Researcher: The binder covers a surface on an Actinomycetes polymerase nucleotidyl transferase domain-containing protein, where an alanine-rich helix lies beside a strand and several loops. The binder is a nanobody, numbered sequentially along its chain rather than by an antibody scheme.

Target: MTTAAFPTSLHRTVLEVVLTELRADPDVRGVLLSGSLARGTGRPDSDLDVLVVTALDPVRRAPWRSRRRPLPVDLVPRTAEQWRSCFAPHRVGDESWGYAFLDGVPLHDPDGAVAELIADAAAIHAGYRTPAPVKAHYAELWTHVVPKMQAVRQRGDPVETGWAAAVMTNELLRTLWAANDLPNPSLDLGTCQRHLDDLKAPAGATDLMRAVLRAAPRDALRLQLELVADVLPLLAARDAAPPPPGAKGGAYR

Starting nanobody: EVQLVESGGGVVQPGGSLRLSCAASGFTRPSPVMYWYRQAAGIERELIAYIKYTGTTFYVDSVKGRFTISRDNSENTMYLQMNSLRAEDTGLYYCARYPGGEGGIVMPGEGWKHWGQGTLVTVSS

Here is the predicted structure of the unmutated complex.
């Protein structure tokens, strides 16, 4: 990976100013670059996404973000304990901020708080099991959604199909990570794409989901329905069971 | 300048043992967390273990029970004892440290310059 990572010189200049300000604040224990710039996928129109580890609960302090800047800067401040509490999602729709730490670039870490949070995210994710109620939610969701989306596909109306494909993409991504006992990476699409290779089941899920993300809505809906059929048996919490017959790729753990 | 140098790699039979070392120099403070990664041919580096300054350890499932990480903070050295080695353990082993407290802005990619060169472990019959 190259070190020439900024999309523009303005991104570098603004980050240097922000970091100078944050390092001067005694409440700031650490600073992490996150988002597309940290992943090396930044564009000239990208925001600067900056996570801040604070000594004090930021609800009790004035925000640092009152300054006007030449490009958008998203500062997210939390104490170390607050950040750790965001690494293991327990409810439907929760995502893990652990991915931002694992993919992030430490910018300032004088007492090692960021390094420890990165290590904690790795450990918490490695031990993560999707809670049974979350798996049950997705199993039940698809009993209602699949017949409706099959009907949408049969009617072939372009407006309905576009809406359906967008809705299904979001729910299917969350379902896939839940079925794999992995924390939800849906902080943004870039984080999901970064971590698609973590999906181990059903066989071929990564490639199929990449195809969905690039497909026109009609093709996406077809592929989504195929992938749902393959993932549904995994939500029943079968230990070491082979995938059902006809699963794409047919891979076993 | 911060340097990490791995040593102790070699060729070993399945079921054998190796002890890897990572010597760290150029630090003004001990690292809060030190890591071992490995890289098999054609694959991205994977985390296998870490140890915090306090002694707290973590292992991925594939090495847990076979590998033991330790550190000597007074000598800035980290070790990986690898027992019951398998063919799938073959790869280039890297130690790593995040920068911290060293001053300046750490640019994307520069935080990773605290990697060693790697030491090769080959497990073959």
């Amino acid at each position: 990976m190259t070190t020439a990572a900024f999309p523009t010189s303005l991104h570098r200049t603004v980050l240097e100013v922000v970091l100078t300000e944050l390092r001067a604040d005694p409440d700031v224990r650490g600073v992490l670059l996150s988002g597309s710039l940290a992943r090396g996928t930044g564009r000239p129109d990208s925001d600067l996404d900056v996570l801040v580890v604070t000594a004090l609960d930021p609800v009790r302090r004035a925000p640092w973000r009152s300054r006007r800047r030449p490009l958008p800067v998203d500062l997210v401040p939390r104490t170390a304990e607050q950040w750790r509490s965001c690494f293991a999602p327990h409810r439907v729709g929760d995502e893990s901020w652990g991915y931002a730490f694992l993919d992030g670039v430490p910018l300032h870490d004088p007492d090692g708080a960021v390094a420890e949070l990165i290590a904690d995210a790795a450990a918490i994710h490695a031990g993560y099991r999707t809670p049974a109620p979350v798996k049950a939610h997705y199993a039940e969701l698809w009993t209602h959604v699949v017949p409706k989306m099959q009907a949408v596909r049969q009617r072939g109306d372009p407006v309905e199909t576009g809406w359906a494909a967008a809705v299904m993409t979001n729910e299917l991504l969350r379902t896939l990570w839940a079925a794999n006992d992995l924390p939800n990476p849906s902080l943004d699409l870039g984080t999901c794409q970064r971590h698609l290779d973590d999906l181990k089941a059903p066989a071929g899920a990564t490639d199929l989901m990449r195809a969905v993300l690039r497909a026109a809505p009609r093709d996406a809906l077809r592929l989504q329905l195929e992938l749902v059929a393959d993932v549904l048996p995994l939500l029943a919490a079968r230990d070491a069971a082979p995938p059902p017959p006809g699963a794409k790729g047919g891979a076993y753990r | 300048e911060v340097q990490l140098v791995e040593s102790g790699g070699g060729v070993v039979q399945p079921g054998g043992s190796l002890r890897l070392s990572c010597a760290a120099s150029g630090f003004t403070r001990p690292s809060p967390v030190m890591y071992w990664y490995r890289q098999a041919a054609g694959i991205e580096r994977e985390l296998i273990a870490y140890i915090k300054y306090t002694g707290t350890t973590f292992y991925v499932d594939s090495v847990k029970g076979r590998f033991t990480i330790s550190r000597d903070n007074s000598e800035n050295t980290m070790y990986l004892q690898m027992n019951s080695l398998r063919a799938e353990d073959t790869g280039l082993y890297y130690c790593a440290r995040y920068p911290g407290g060293e001053g300046g802005i750490v640019m994307p990619g520069e935080g990773w310059k605290h990697w060693g060169q790697g030491t090769l472990v080959t497990v073959s019959s």

How are the candidates judged?

Modeller: Every structure and outcome is computed, and nothing is measured in a laboratory. Each candidate is compared with the baseline, the best design so far.

Researcher: What does Y to F at position 50, in CDR2, do?

Modeller: Predicted binding is much stronger, and this becomes the baseline. Removing the hydroxyl costs a hydrogen bond to the backbone of target A119, but in a shifted pose the ring stays against A119 and A123 and reaches target Y252. A wholly nonpolar ring may suit those alanines better.

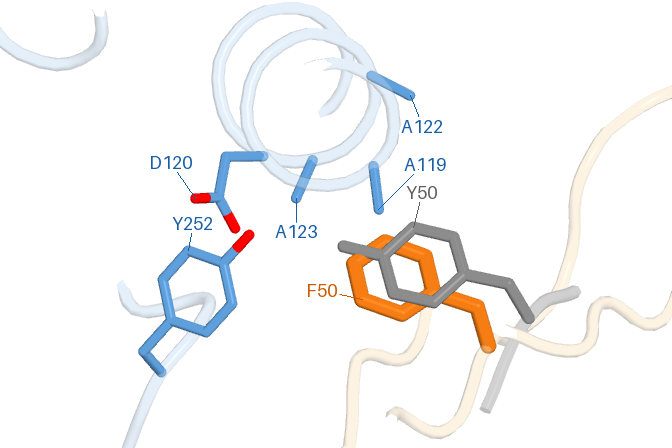
Y to F at position 50 beside target A119, A123 and Y252, with the old side chain gray, the new one orange and target residues blue. Dashes in these pictures mark polar contacts in a single prediction; a bond that most other predictions lack is treated as absent in the text.

Researcher: And Y to W at position 35, F to M at 50, K to Y at 52 and V to I at 106 together?

Modeller: They greatly reduce predicted binding, leaving no reliable pose. Binder K52 had formed a salt bridge with target D120, which tyrosine cannot do, though no single substitution can be blamed.

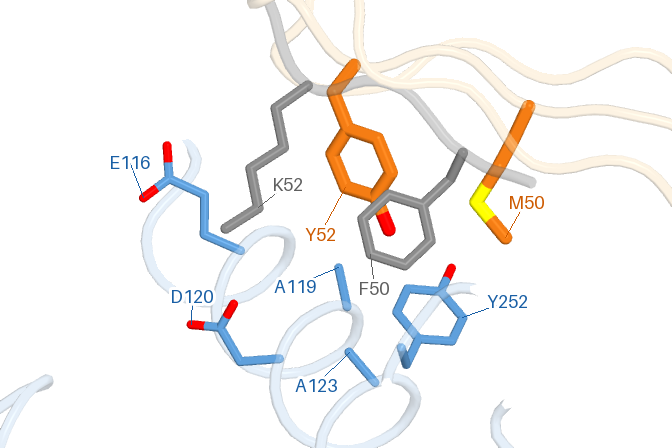
K to Y at 52 and F to M at 50, near target E116, A119 and D120.

Researcher: What about F to R at position 58, in CDR2?

Modeller: Predicted binding is weaker. The ring had rested on target A123 and A126, whereas arginine forms salt bridges with target E116 and D120. The binder moves, and its P32 and V33 leave target A115, so the new charge pairs apparently fail to repay the lost nonpolar contact.

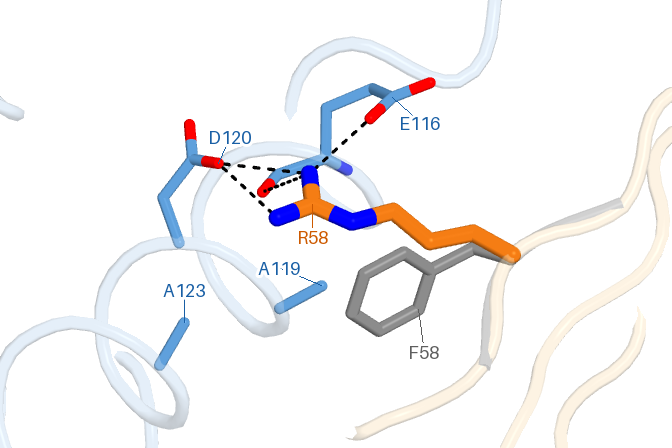
F to R at 58 near target E116, D120 and A123, with the old binder overlaid on the new pose.

Researcher: In CDR3, how does M to L at position 107 fare?

Modeller: Predicted binding is essentially unchanged, so the baseline stays. Methionine lay against target F6, while leucine, in a shifted pose, only grazes target V105.

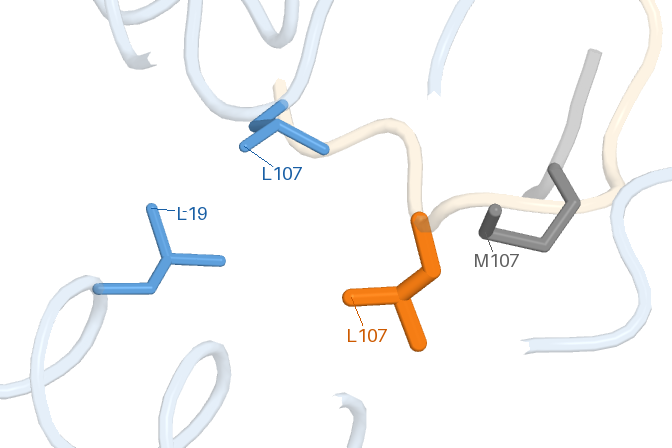
M to L at 107 near target L19 and L107, with the old binder overlaid on the new pose.

Researcher: And next door, V to I at position 106?

Modeller: This leaves predicted binding about level and is not kept. Valine had brushed target V105. Isoleucine settles against target P106, but binder I105 and M107 lose target L19 and F6, perhaps an even trade.

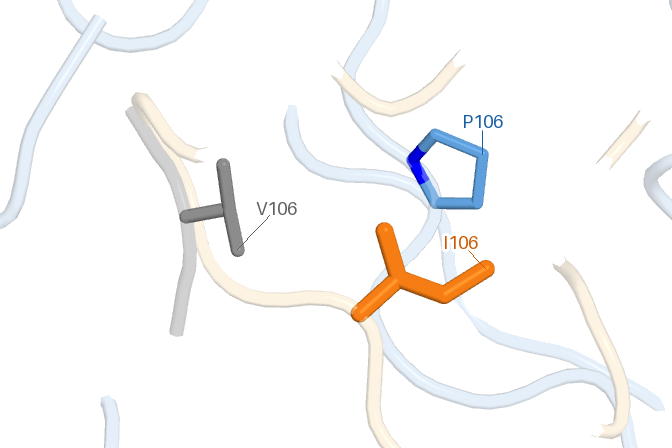
V to I at 106 beside target P106.

Researcher: What happens with V to L at position 33, in CDR1?

Modeller: Predicted binding is far weaker, and the binder cannot be placed with confidence. Valine sat against A115 and A119 on the target helix, where a longer side chain may not fit.

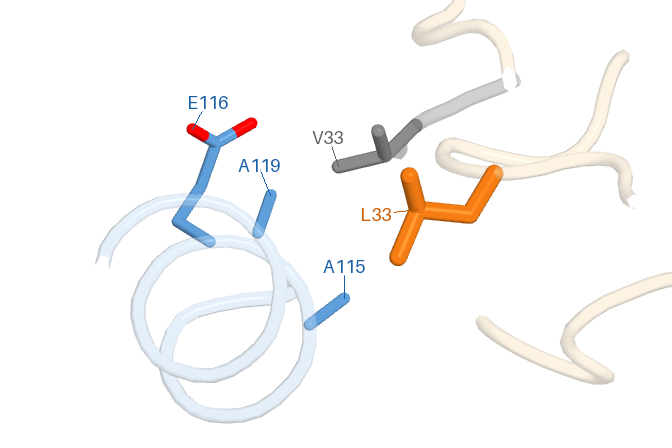
V to L at 33 beside target A115, E116 and A119.

Researcher: Suppose we combine P to L at position 32, K to R at 52, F to L at 58 and Y to V at 98.

Modeller: Predicted binding is sharply reduced, with no dependable pose. All the original residues touched the target, including Y98, which hydrogen-bonded to target D109, so the cause cannot be singled out.

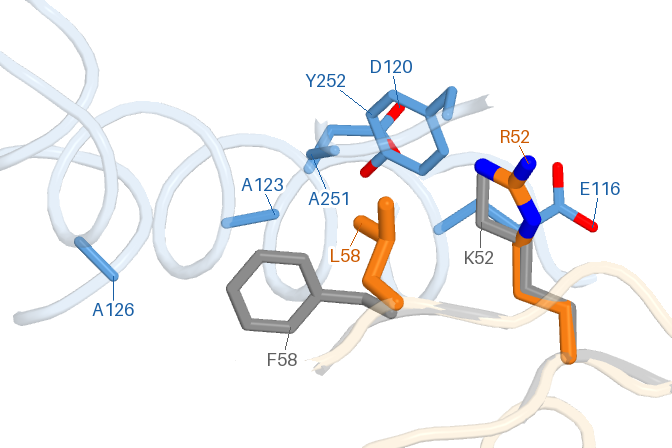
K to R at 52 and F to L at 58, overlaid on the earlier pose near target D120, A123 and A126.

Researcher: How about Y to R at position 53, in CDR2?

Modeller: Predicted binding is improved, and the substitution is carried forward. Tyrosine had no lasting contact, whereas the long arginine side chain donates a hydrogen bond to the backbone of target D111. The pose also adjusts, bringing binder I105 to target M1 and binder P108 to target A5.

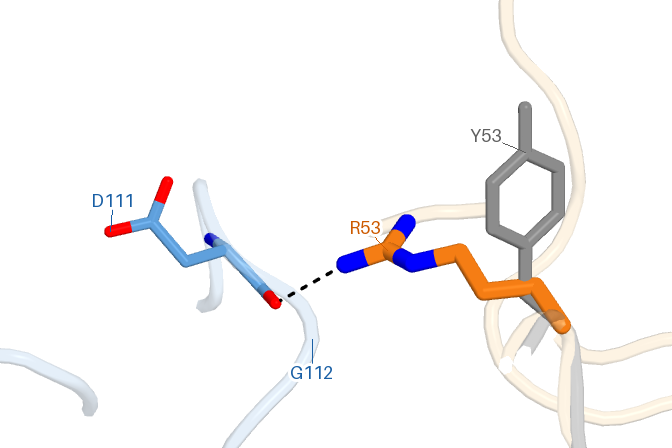
Y to R at 53 beside target D111 and G112.

Researcher: What of R to F at position 29, K to R at 52, R to K at 53 and I to L at 105?

Modeller: That set makes predicted binding much weaker. Binder R52 keeps the salt bridge to target D120, but K53 lacks the bond to target D111. Binder L105 gains target F6 while losing target M1, L19 and L107, and binder F29 makes no stable contact. Any of these could contribute.

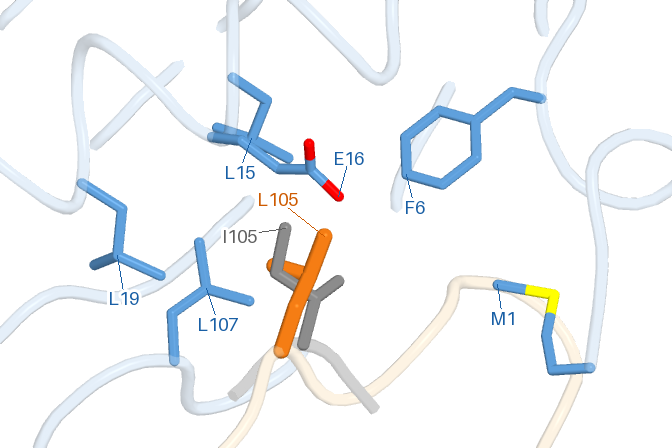
I to L at 105 among target M1, F6, L15, L19 and L107.

Researcher: And V to Y at position 33, R to L at 53, G to K at 101 and P to F at 108?

Modeller: Predicted binding is greatly reduced, and no convincing complex emerges. Leucine cannot supply arginine's hydrogen bond, and tyrosine may crowd the target helix, but these effects are not separated.

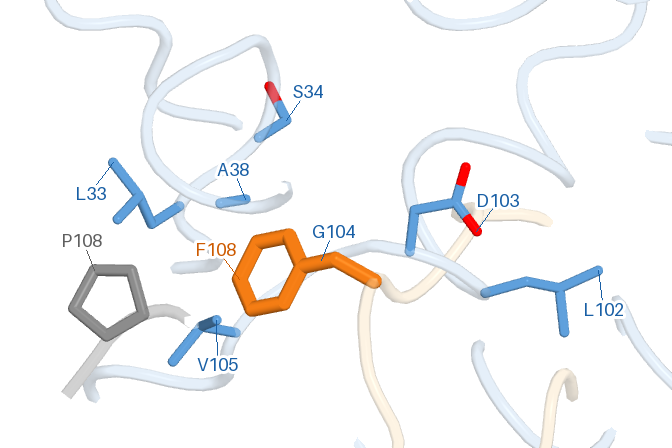
P to F at 108, overlaid on the earlier pose near target L33, A38 and V105.

Researcher: Within CDR3, what follows from G to V at position 101, M to L at 107, G to R at 109 and G to R at 111?

Modeller: Predicted binding is stronger, and all four enter the baseline. The old residues at most skimmed the target. In the shifted pose, V101 meets target P106 and L107, while binder L107 nestles among target A5, F6, L33 and V105. R109 makes a backbone-to-backbone hydrogen bond with target A38 and also bonds to the backbone of target L102. R111 finds no steady partner. Fuller coverage of the strand and its surroundings plausibly helps, but the credit belongs to the group, especially as leucine alone was neutral earlier.

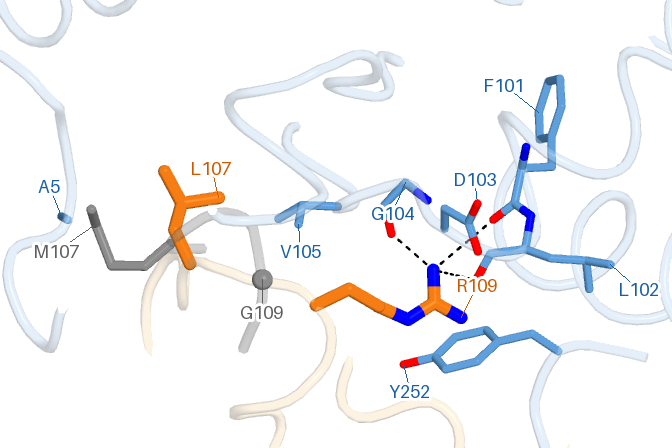
G to R at 109 and M to L at 107 near target A5, L102 and V105, with the old binder overlaid on the new pose.

Researcher: What does Y to F at position 35, in CDR1, do?

Modeller: It reduces predicted binding. Either ring touches target A119, and as the pose shifts, binder V101 gains target H108. The contacts do not explain the decline.

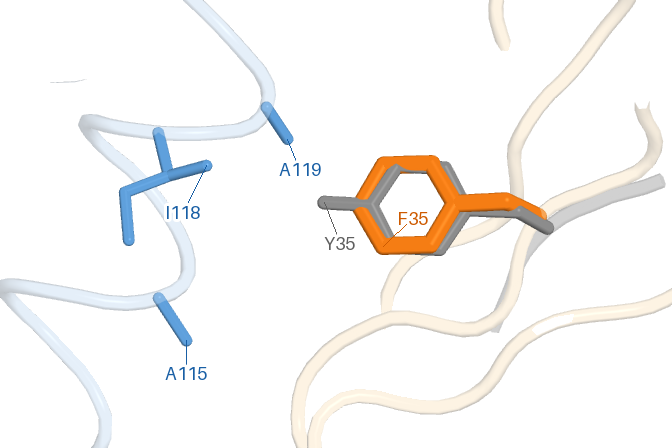
Y to F at 35 beside target A115, I118 and A119.

Researcher: And K to R at position 52 by itself?

Modeller: Predicted binding is far weaker, without a trustworthy pose. Lysine lay along target E116 and paired with D120. Arginine keeps the charge, so its bulkier tip may be the difficulty.

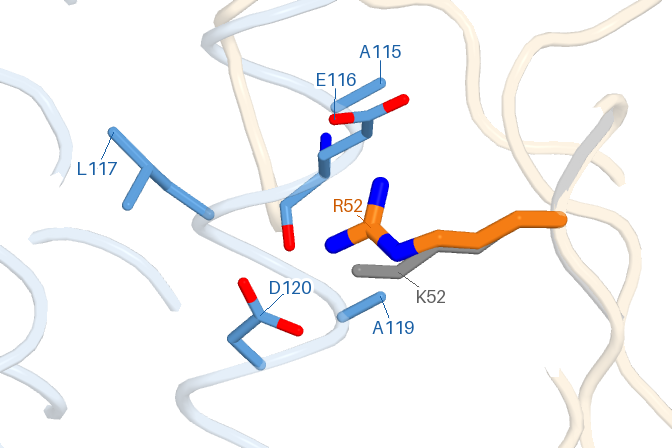
K to R at 52, overlaid on the earlier pose near target E116 and D120.

Researcher: How does Y to V at position 35 compare?

Modeller: Predicted binding is about the same, and the baseline keeps tyrosine. Valine loses target A119, but binder Y98 moves from target P106 and D109 onto I118 and A119, which may compensate.

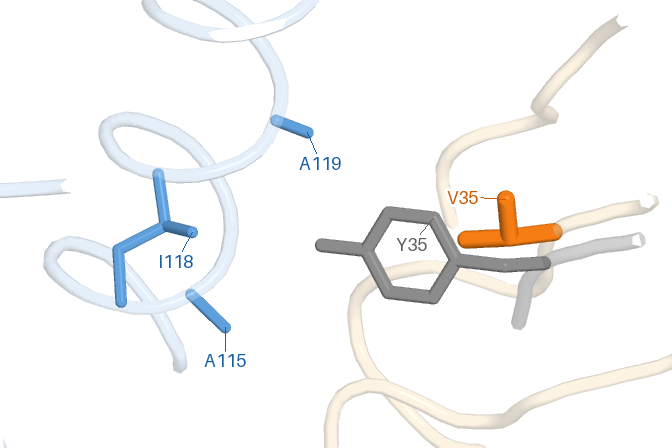
Y to V at 35 near target A115, I118 and A119.

Researcher: Consider V to I at position 33, R to Y at 53, L to T at 107 and E to S at 110.

Modeller: Much weaker predicted binding results, and the placement is uncertain. The set removes the arginine that bonded to target D111 and puts a small polar residue where leucine met a hydrophobic patch. Either might matter.

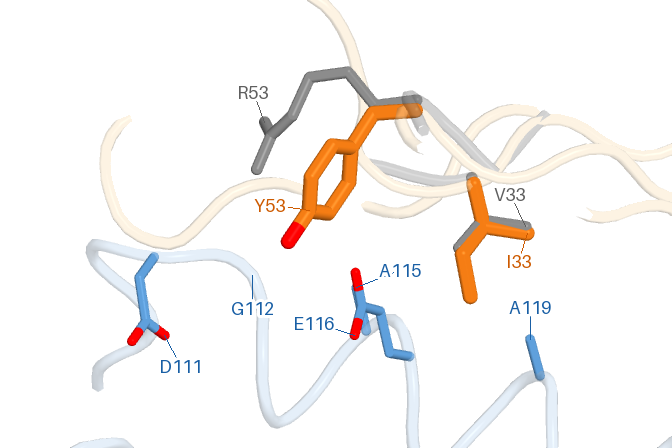
V to I at 33 and R to Y at 53, overlaid on the earlier pose near target D111, A115 and A119.

Researcher: And V to I at position 33, F to Y at 50, K to R at 52 and R to G at 111?

Modeller: Predicted binding is heavily reduced, with no reliable pose to inspect. Replacing the lysine that paired with target D120 could be enough, given that substitution's effect alone.

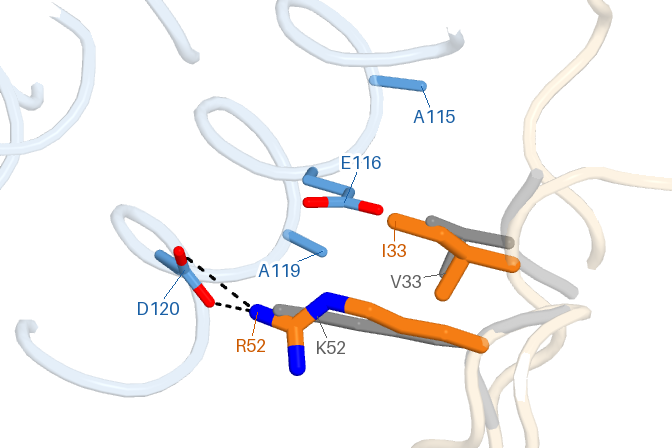
V to I at 33 and K to R at 52 beside target A115, E116, A119 and D120.

Researcher: What about V to F at position 101?

Modeller: Predicted binding is weaker, so valine stays. The ring keeps target L107 but exchanges target P106 for H108, and binder Y35 loses target A119. The extra bulk may nudge the binder out of position.

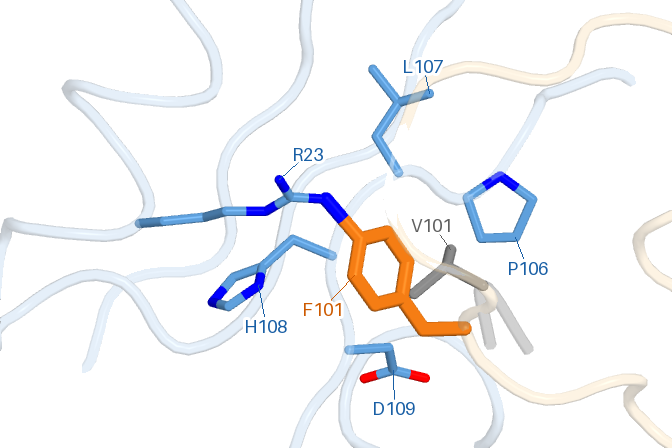
V to F at 101 beside target P106, L107 and H108.

Researcher: Which design ranks highest overall?

Modeller: The one carrying F50, R53, V101, L107, R109 and R111, whose predicted binding is much stronger than the starting design's, with a confidently modelled interface.

Its sequence: EVQLVESGGGVVQPGGSLRLSCAASGFTRPSPVMYWYRQAAGIERELIAFIKRTGTTFYVDSVKGRFTISRDNSENTMYLQMNSLRAEDTGLYYCARYPGVEGGIVLPRERWKHWGQGTLVTVSS

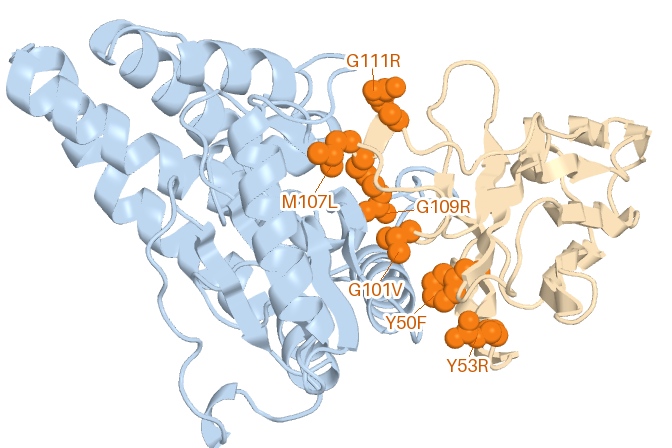
The whole final complex, with the target pale blue, the binder pale orange and side chains that differ from the start as orange spheres.

Researcher: So what does this target want from a binder?

Modeller: Along the target helix from A115 to A126, the predictions favor nonpolar side chains from the binder: a compact valine at 33 and phenylalanines at 50 and 58. They also favor lysine at 52 for target D120 and arginine at 53 for the backbone of target D111.

In CDR3, where Y98 meets target P106 and D109, they favor V101 and L107 against the target's hydrophobic strand residues, with R109 bonding to nearby backbone, although those substitutions are supported only as a group with R111.

The predictions argue against leucine at binder position 33, tyrosine at 50, arginine at 52 or 58, and phenylalanine at 35 or 101. On this surface, even a substitution that preserves charge or hydrophobic character can cost much of the predicted binding.